# Questions Put to a Helix: A Nanobody on a FIST Domain

The target is a bacterial FIST domain-containing protein, possibly one domain of a longer chain. The binder is a nanobody, a single antibody domain that reaches its target through three loops: CDR1, CDR2 and CDR3. Residues are counted straight along each chain as shown, not by an antibody numbering scheme.

Target sequence: MKQVTFKEKYPVFTLDILKTESRFSSVNEIISYFQEKIEDHPVAVFISTFNHFSHTKNLGELGEINSEIVDAQNIIFCFGKELPNALVLAVRPRSIGVAEFSDRFVISFMETPSPQTTVTIEAWIKSVVA

Starting nanobody sequence: QVQLQESGGGLVQAGGSLRLSCAASGSITVSYRLGWYRQAPGKEREFVAGIRLYGSATYADSVKGRFTISRDNDTVYLQMNSLKPEDTAVYYCAAEDMRYKFRKQPPIYWGQGTQVTVSS

Folding the sequences together gives this model.
Amino acid sequence: MKQVTFKEKYPVFTLDILKTESRFSSVNEIISYFQEKIEDHPVAVFISTFNHFSHTKNLGELGEINSEIVDAQNIIFCFGKELPNALVLAVRPRSIGVAEFSDRFVISFMETPSPQTTVTIEAWIKSVVA
Amino acid sequence: QVQLQESGGGLVQAGGSLRLSCAASGSITVSYRLGWYRQAPGKEREFVAGIRLYGSATYADSVKGRFTISRDNDTVYLQMNSLKPEDTAVYYCAAEDMRYKFRKQPPIYWGQGTQVTVSS
């Protein structure tokens, strides 16, 4: 799994998984798997999923989708073990994005303020590989 | 809304093996963890093992390495190897909706229980 700087500012962890390497065959299955990981975590809470592909497609002419992306969803969740100040609310809850291409899935999340939670999310994403 | 039927309990000598089965029916969603609890005489019911739809498994420390939980759709199996007299208990199949895990009394559906007795 690699870390990239998105738009020269935003630290993003990303992993490309060939469909031949994946335990799962769809974005729905990967999102459901992450829901299980979140729900089994001792402090994390599942909040919602967001079908980004359907939303952007439903905008019609107002929306634009990269033609290589054939599906995309976000799963929204929070660890939230501490609430030390108001500013944490700007960076919580968290999201994992799952995008599908013809031959692969691309799974990404923004670096968390806590390195421990980044490591946890990385482990969940790596476990998608068979 | 969820119904559970266990089978496979019995009497076995220490060091032996048993396989428990549980058929679950009703409104089972991805949020459910299916699994097993056990209750020995005079003790509180305790978690043994649980498994999610996509195969993520959790075990109590006391059974790690000896017990294996598996799932085929809505049927759950518990393979119990290297059994000890301390494993003697009534084993209950359980279905837990993990969306409510932080509630004071999370909802759990229970089977009727099956006796496992491990003789020395």
């Amino acid at each position: 799994m690699k870390q990239v700087t998105f738009k020269e500012k935003y630290p993003v962890f990303t992993l490309d998984i060939l469909k031949t390497e994946s335990r799962f065959s769809s974005v729905n299955e990967i999102i459901s798997y992450f829901q299980e990981k979140i729900e089994d975590h001792p402090v994390a809470v599942f909040i919602s999923t967001f079908n980004h592909f359907s939303h952007t497609k439903n905008l019609g002419e107002l929306g634009e989708i990269n033609s290589e992306i054939v599906d995309a969803q976000n799963i929204i969740f929070c660890f939230g073990k501490e609430l030390p100040n108001a500013l944490v609310l700007a960076v919580r809850p968290r999201s994992i994005g799952v995008a599908e291409f013809s031959d692969r899935f691309v799974i990404s999340f923004m670096e968390t303020p806590s390195p421990q939670t980044t490591v946890t999310i990385e482990a969940w994403i790596k476990s998608v590989v068979a | 809304q969820v119904q559970l039927q266990e089978s496979g309990g019995g009497l076995v000598q220490a060091g032996g093996s048993l396989r428990l089965s549980c058929a679950a029916s009703g409104s089972i969603t991805v949020s459910y963890r299916l699994g097993w609890y056990r209750q020995a005489p005079g003790k509180e019911r305790e978690f043994v093992a649980g498994i999610r739809l996509y195969g993520s498994a959790t075990y109590a420390d006391s059974v790690k390495g000896r017990f294996t939980i598996s799932r085929d759709n809505d049927t759950v199996y518990l393979q119990m190897n290297s059994l000890k007299p301390e494993d003697t208990a009534v084993y209950y199949c359980a279905a837990e909706d993990m969306r409510y895990k932080f509630r004071k009394q999370p909802p759990i559906y229970w089977g009727q229980g099956t006796q496992v007795t491990v003789s020395s």

## The helix and the loop after it

Where does the nanobody sit? Mostly along a target helix whose exposed residues include E29, S32, Y33, Q35, E36, E39 and D40, and on the loop that follows, H41 to A44. Three acids, E36, E39 and D40, give this surface a negative character.

CDR1 brings V30, which rests against E36, and S31, which hydrogen-bonds to Q35. CDR2 brings R52, in salt bridges with E39 and D40, L53, whose backbone bonds to E36, and Y54, which nestles among F24, E29, S32, Y33 and E36. From CDR3, K101 reaches the backbone of E39, H41 and A44, M98 leans on E39, and F102 covers P42 and V43.

Every structure and every outcome below is computed from modeled complexes, not measured. Each round makes one substitution in the parent sequence, meaning the best design so far.

## CDR2 and CDR3 meet the acidic surface

Could a larger side chain at the middle of CDR2 cover more of the helix? The first round tries L to W at position 53. In the parent sequence, L53 holds E36 through its backbone. The substitution is expected to reduce affinity, so L53 stays. The model no longer places the complex with confidence, which leaves no new contacts to read. Tryptophan's bulk may be hard to fit here.

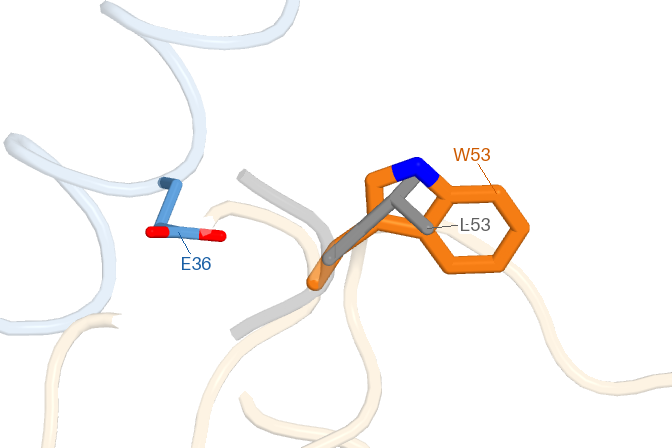
Close-up of L53W near target residue E36, with the old side chain in gray, the new one in orange and the target in blue. These views use one predicted model apiece and draw its polar contacts as dashes; the text follows the consensus of the predictions, so the two can differ.

What does the long, charged arm of K101 contribute? This round shortens it, K to S at position 101. The lysine bonds to the backbone of E39, H41 and A44 and lies against E39. With serine, the design is expected to be a weaker binder, and the parent sequence is kept. Again no reliable pose emerges. Serine is short and uncharged, so it probably cannot replace lysine's reach or its attraction to an acidic surface.

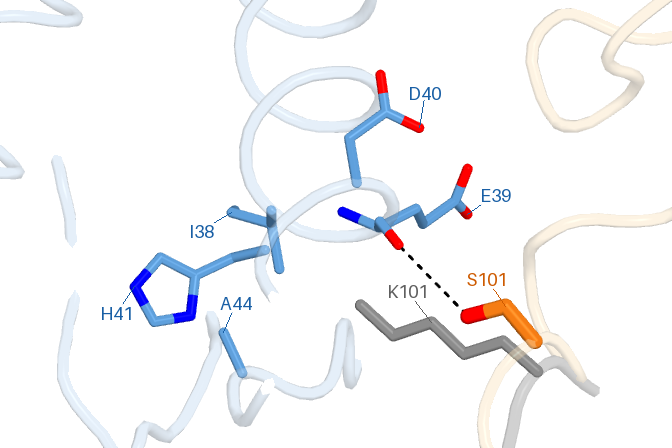
Close-up of K101S with target residues I38, E39, D40, H41 and A44.

Can a residue that touches nothing still matter? Consider D to N at position 97, in CDR3. D97 has no steady contact with the target. The substitution is expected to enhance affinity, and N97 joins the parent sequence. Yet N97 touches nothing either. Elsewhere, S31 gains a hydrogen bond to E39, while M98 loses its packing on E39 and K101 its bond to the backbone of A44. These mixed changes don't settle the cause; removing a negative charge from a loop that faces an acidic surface may help.

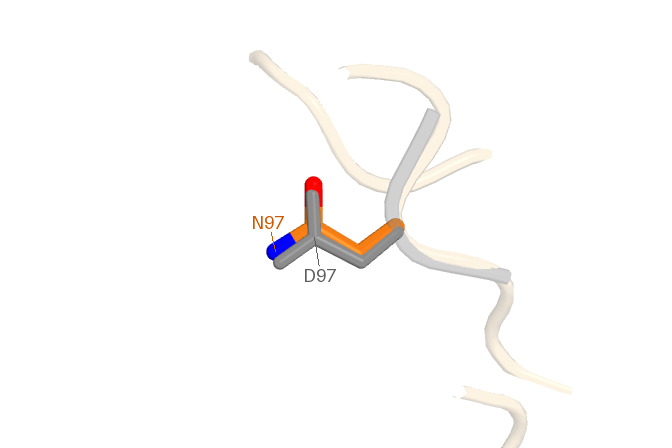
Close-up of D97N, where no target residue is close enough to be drawn.

Would a compact, greasy side chain suit the neighborhood of F46, on the strand beyond the loop? The next round tests R to V at position 99, where the arginine packs against that phenylalanine. The variant is expected to be a far weaker binder, so R99 remains. V99 loses F46 and only grazes E39, even though K101 picks up bonds to the backbone of I38 and A44. Valine is probably too short to do the arginine's work.

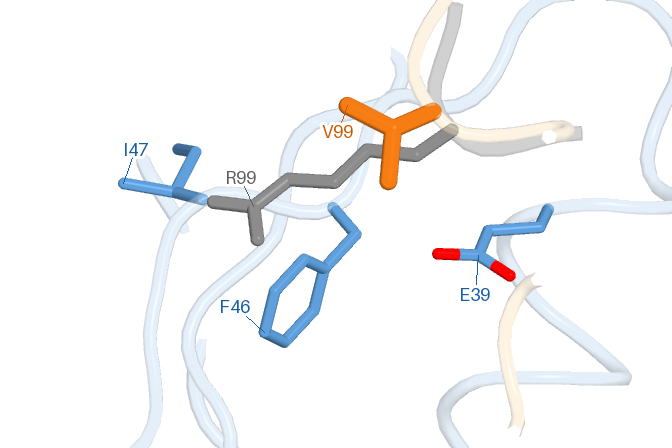
Close-up of R99V with target residues E39, F46 and I47.

If serine is too small at position 101, is an aromatic ring any better? Here the substitution is K to Y. In the current parent sequence, K101 bonds to the backbone of E39 and H41. Tyrosine is expected to reduce affinity, and the lysine is retained. Y101 finds no steady partner on the target, although V30 now packs on Q35. Tyrosine has size and a polar group but no positive charge, which may be what this spot misses.

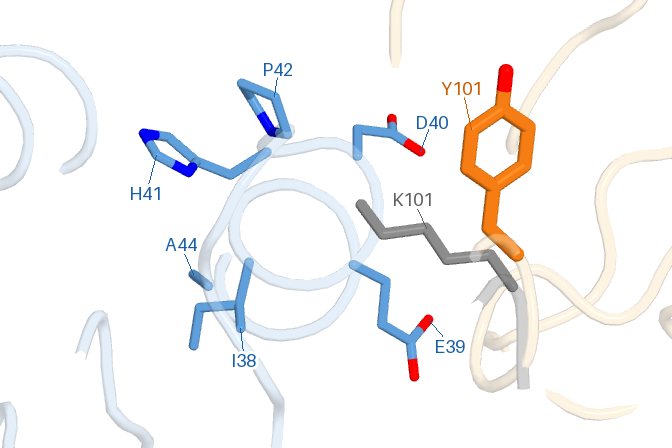
Close-up of K101Y with target residues I38, E39, D40, H41, P42 and A44.

How much rests on the arginine of CDR2? Take R to N at position 52. R52 packs on E36 and D40 and forms salt bridges with E39 and D40. Asparagine is expected to reduce affinity sharply, and R52 is kept. The variant's pose is too uncertain to interpret. Asparagine is polar but neutral, so it cannot form those salt bridges.

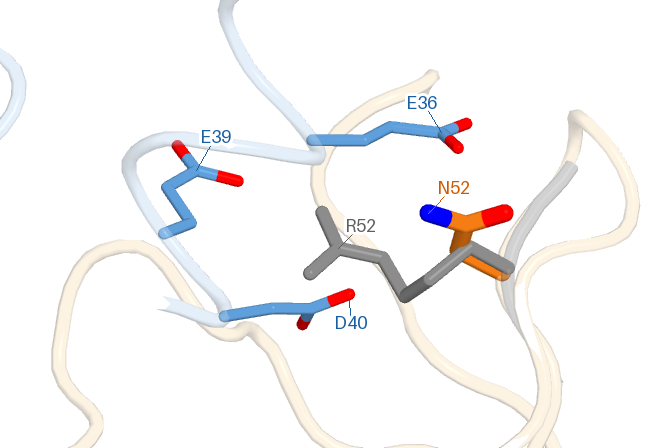
Close-up of R52N, laid onto the earlier design's pose, with target residues E36, E39 and D40.

Back at position 99, does a slightly larger hydrophobic residue do what valine did not? The substitution is R to I, again replacing an arginine that packs on F46. It is expected to be a weaker binder, though the predicted drop is smaller than valine's, and R99 stays. I99 also loses F46 and merely brushes E39, while K101 gains the same bonds to the backbone of I38 and A44. Both replacements lack arginine's length and charge, a likely shared weakness.

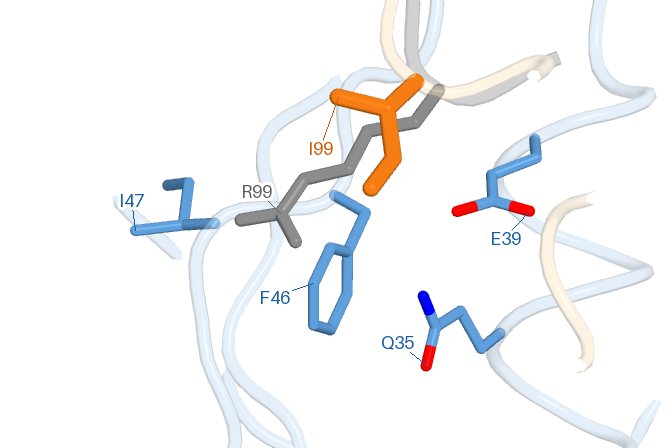
Close-up of R99I with target residues Q35, E39, F46 and I47.

Does an earlier answer hold once the background has changed? K to S at position 101 returns, now beside N97, where the lysine bonds to the backbone of E39 and H41. It is expected to weaken binding once more, this time by a large margin, so the parent sequence stands. The pose is again unreliable. The earlier inference still fits: serine offers neither the length nor the charge.

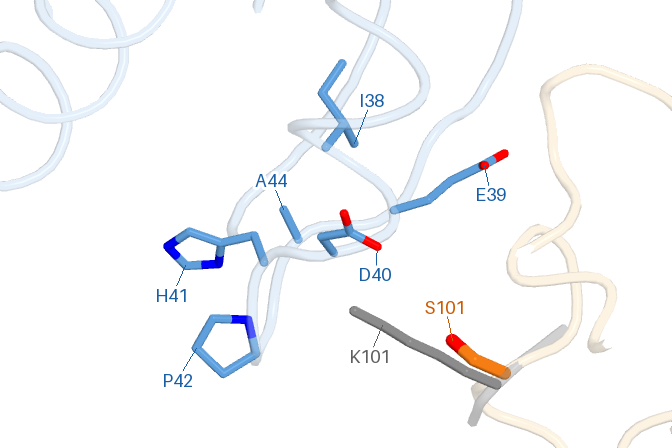
Close-up of K101S, laid onto the earlier design's pose, with target residues I38, E39, D40, H41, P42 and A44.

Is it simply positive charge that position 52 needs? R to K is the natural test, since it keeps the charge while changing the group that carries it. The arginine's packing on E36 and D40 and its salt bridges with E39 and D40 are at stake. Lysine is expected to be a much weaker binder, and R52 remains. No trustworthy pose shows why. Arginine's broader charged group can engage more partners at once, so charge alone may not be enough.

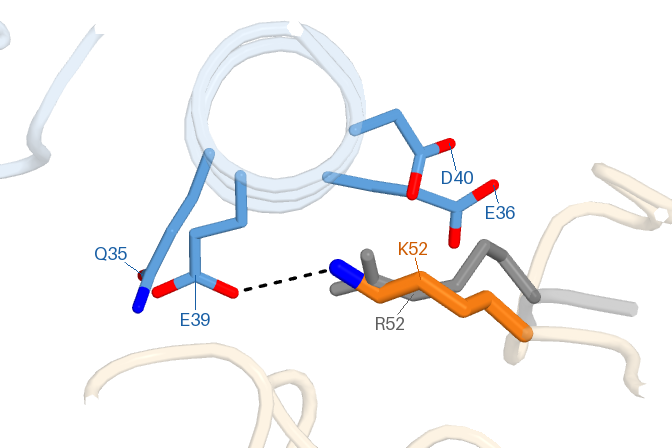
Close-up of R52K with target residues Q35, E36, E39 and D40.

What belongs at position 98, next to the helix's acidic end? This round tries M to T. In the parent sequence, M98 makes only light contact with E39 and D40. Threonine is expected to enhance affinity, and T98 is carried forward alongside N97. T98 hydrogen-bonds to E39, a reasonable gain for a small polar side chain beside an acid. Around it, V30 packs on Q35, R33 forms a salt bridge with D40, and K101 bonds to the backbone of I38, while R52 gives up its salt bridge with E39 but keeps D40.

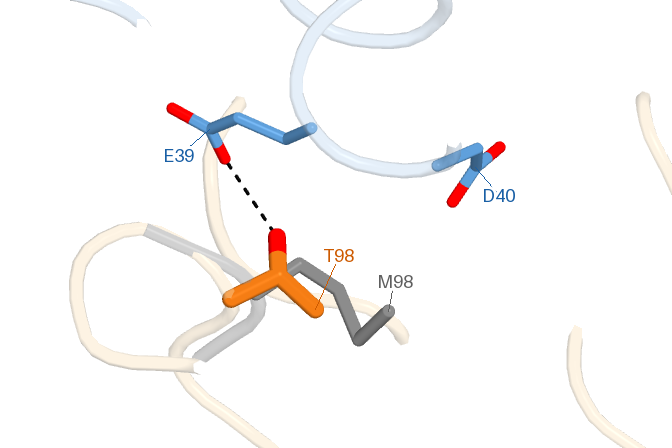
Close-up of M98T with target residues E39 and D40.

## CDR1 against the helix, and CDR3 once more

Can S31 grow without losing its hydroxyl? S to Y at position 31 asks exactly that. The serine hydrogen-bonds to Q35 and E39. The larger residue is expected to reduce affinity strongly, so S31 stays. Y31 packs on E39 but makes neither hydrogen bond. V30 loses S32, the backbone of Y54 loses R23, and R99 comes away from F46. Tyrosine's bulk probably disturbs a closely fitted region.

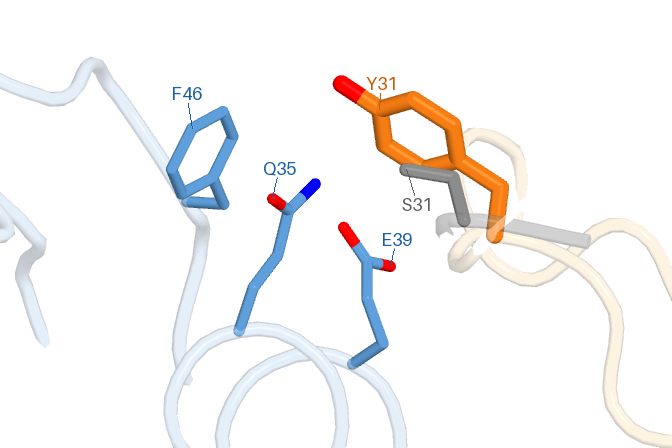
Close-up of S31Y with target residues Q35, E39 and F46.

Is there room for the largest aromatic at position 101? The substitution is K to W. By now the lysine bonds to the backbone of I38, E39, H41 and A44 and packs on E39. Tryptophan is expected to be a far weaker binder, and the parent sequence is unchanged. The model settles on no dependable pose. Like serine and tyrosine before it, tryptophan lacks lysine's positive charge.

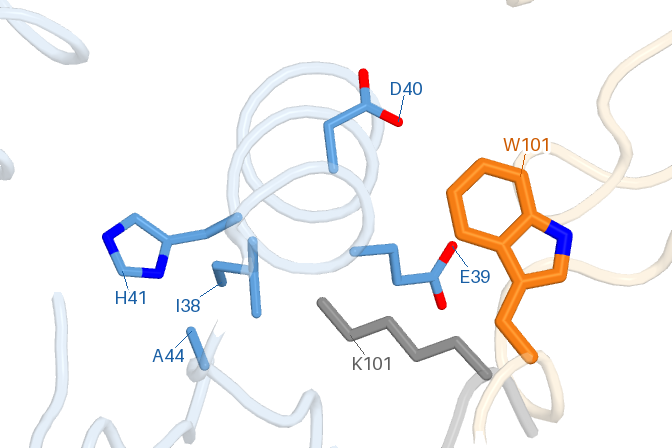
Close-up of K101W with target residues I38, E39, D40, H41 and A44.

If S31 dislikes added bulk, would it tolerate having no side chain at all? S to G at position 31 removes the group that bonds to Q35 and E39. A large loss of affinity is expected, and the serine is kept. G31 only skims Q35 and E39, and R33 loses its salt bridge with D40. Glycine has no hydroxyl to offer, which likely accounts for part of the loss.

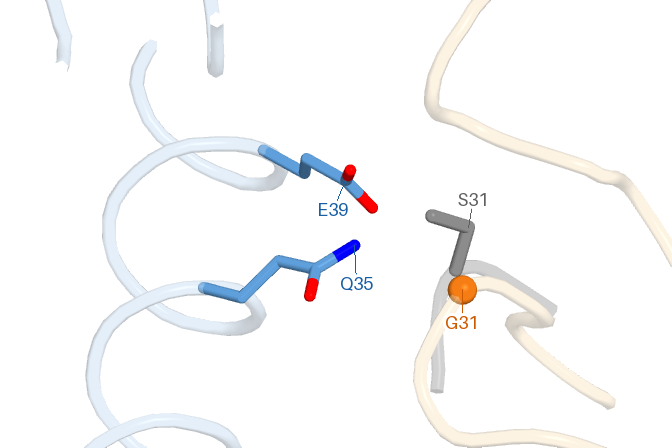
Close-up of S31G with target residues Q35 and E39.

With acids so close, why not add a positive charge in CDR1? Consider V to K at position 30, where valine packs on S32, Q35 and E36. The variant is expected to bind much more weakly, so V30 remains. K30 hydrogen-bonds to S32 instead. R52 gains a bond to the backbone of E36 and a salt bridge with E39, and S56 bonds to the target's K37. Against that, S31 loses Q35, R33 loses D40, and the backbone of Y54 loses R23. The tally alone doesn't explain so large a drop, but losing valine's snug hydrophobic packing may contribute.

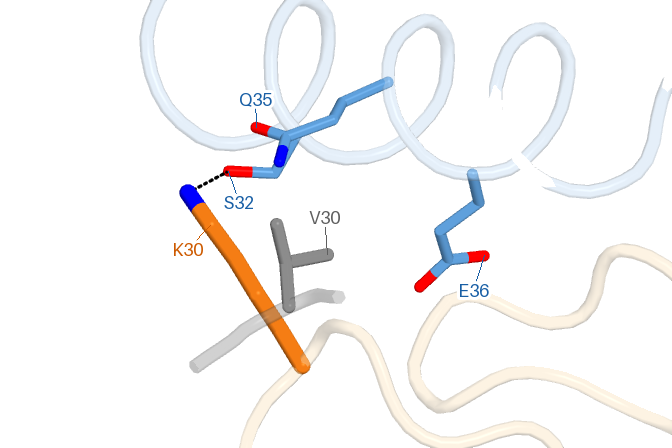
Close-up of V30K with target residues S32, Q35 and E36.

Would a smaller hydrophobic residue serve at the same place? V to A at position 30 trims the side chain that packs on S32, Q35 and E36. It too is expected to reduce affinity greatly, and V30 is retained. The model gives no firm pose. Alanine stays nonpolar but has less surface to pack with, so both character and size may matter here.

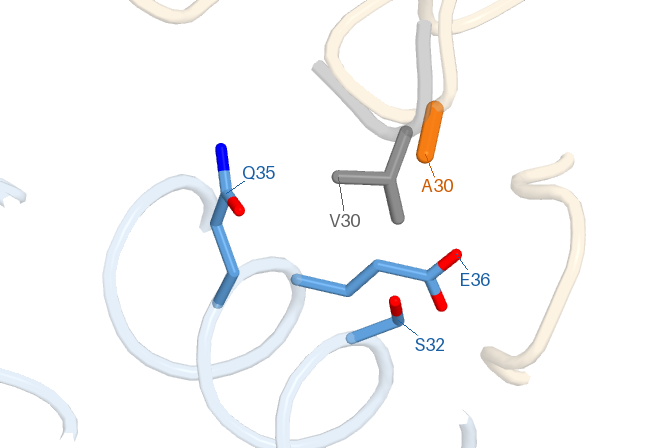
Close-up of V30A with target residues S32, Q35 and E36.

## The tip of CDR2

Can a position with no side chain be given a job? G to S at position 55 adds a small hydroxyl beside Y54. G55 has no steady contact with the target. The substitution is expected to enhance affinity, and S55 enters the parent sequence. The new residue bonds to E36 through both its backbone and its side chain. A small polar group next to an acid is a plausible source of the gain.

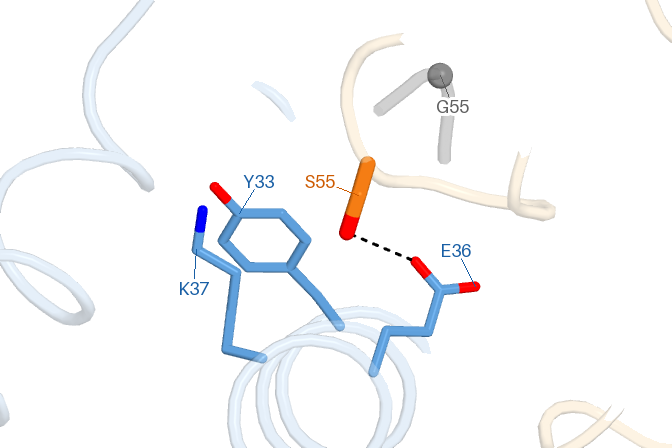
Close-up of G55S with target residues Y33, E36 and K37.

## The assembled interface

The best design overall carries three substitutions: D to N at position 97, M to T at position 98 and G to S at position 55. It is expected to be a far stronger binder than the starting nanobody, though its modeled interface earns only moderate confidence.

Final nanobody sequence: QVQLQESGGGLVQAGGSLRLSCAASGSITVSYRLGWYRQAPGKEREFVAGIRLYSSATYADSVKGRFTISRDNDTVYLQMNSLKPEDTAVYYCAAENTRYKFRKQPPIYWGQGTQVTVSS

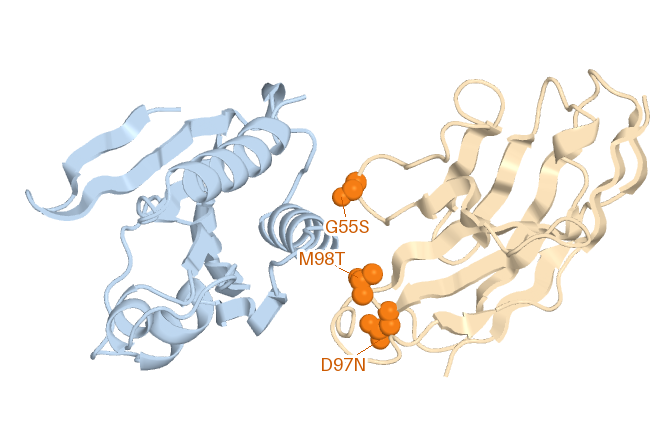
The whole final complex, with the target in pale blue, the binder in pale orange and the side chains that differ from the start shown as orange spheres.

## What this target wants from a binder

What do the predictions favor? First, well-placed positive charge against E36, E39 and D40. Position 101 favors lysine over serine, tyrosine and tryptophan. Position 52 favors arginine, and even lysine falls well short. Position 99 also favors arginine, which in the final model packs on F46 and bonds to the backbone of I47; valine and isoleucine do worse.

Second, a close fit in CDR1. Position 31 favors serine, small and able to hydrogen-bond, over both glycine and tyrosine. Position 30 favors valine over the smaller alanine and the charged lysine.

Third, small polar side chains near the acids. T98 and S55 each improve the prediction and each gain a hydrogen bond, to E39 and E36 respectively. N97 improves it too, but without touching the target, so its reason stays open.

What is best avoided? Bulky aromatics at positions 31, 53 and 101, and the loss of charge at 52, 99 and 101. At position 53 only tryptophan was tried, so leucine's advantage over other residues is unknown. Y54 and F102 make broad contacts in the model but were never varied, so their importance is a reasonable guess that remains untested.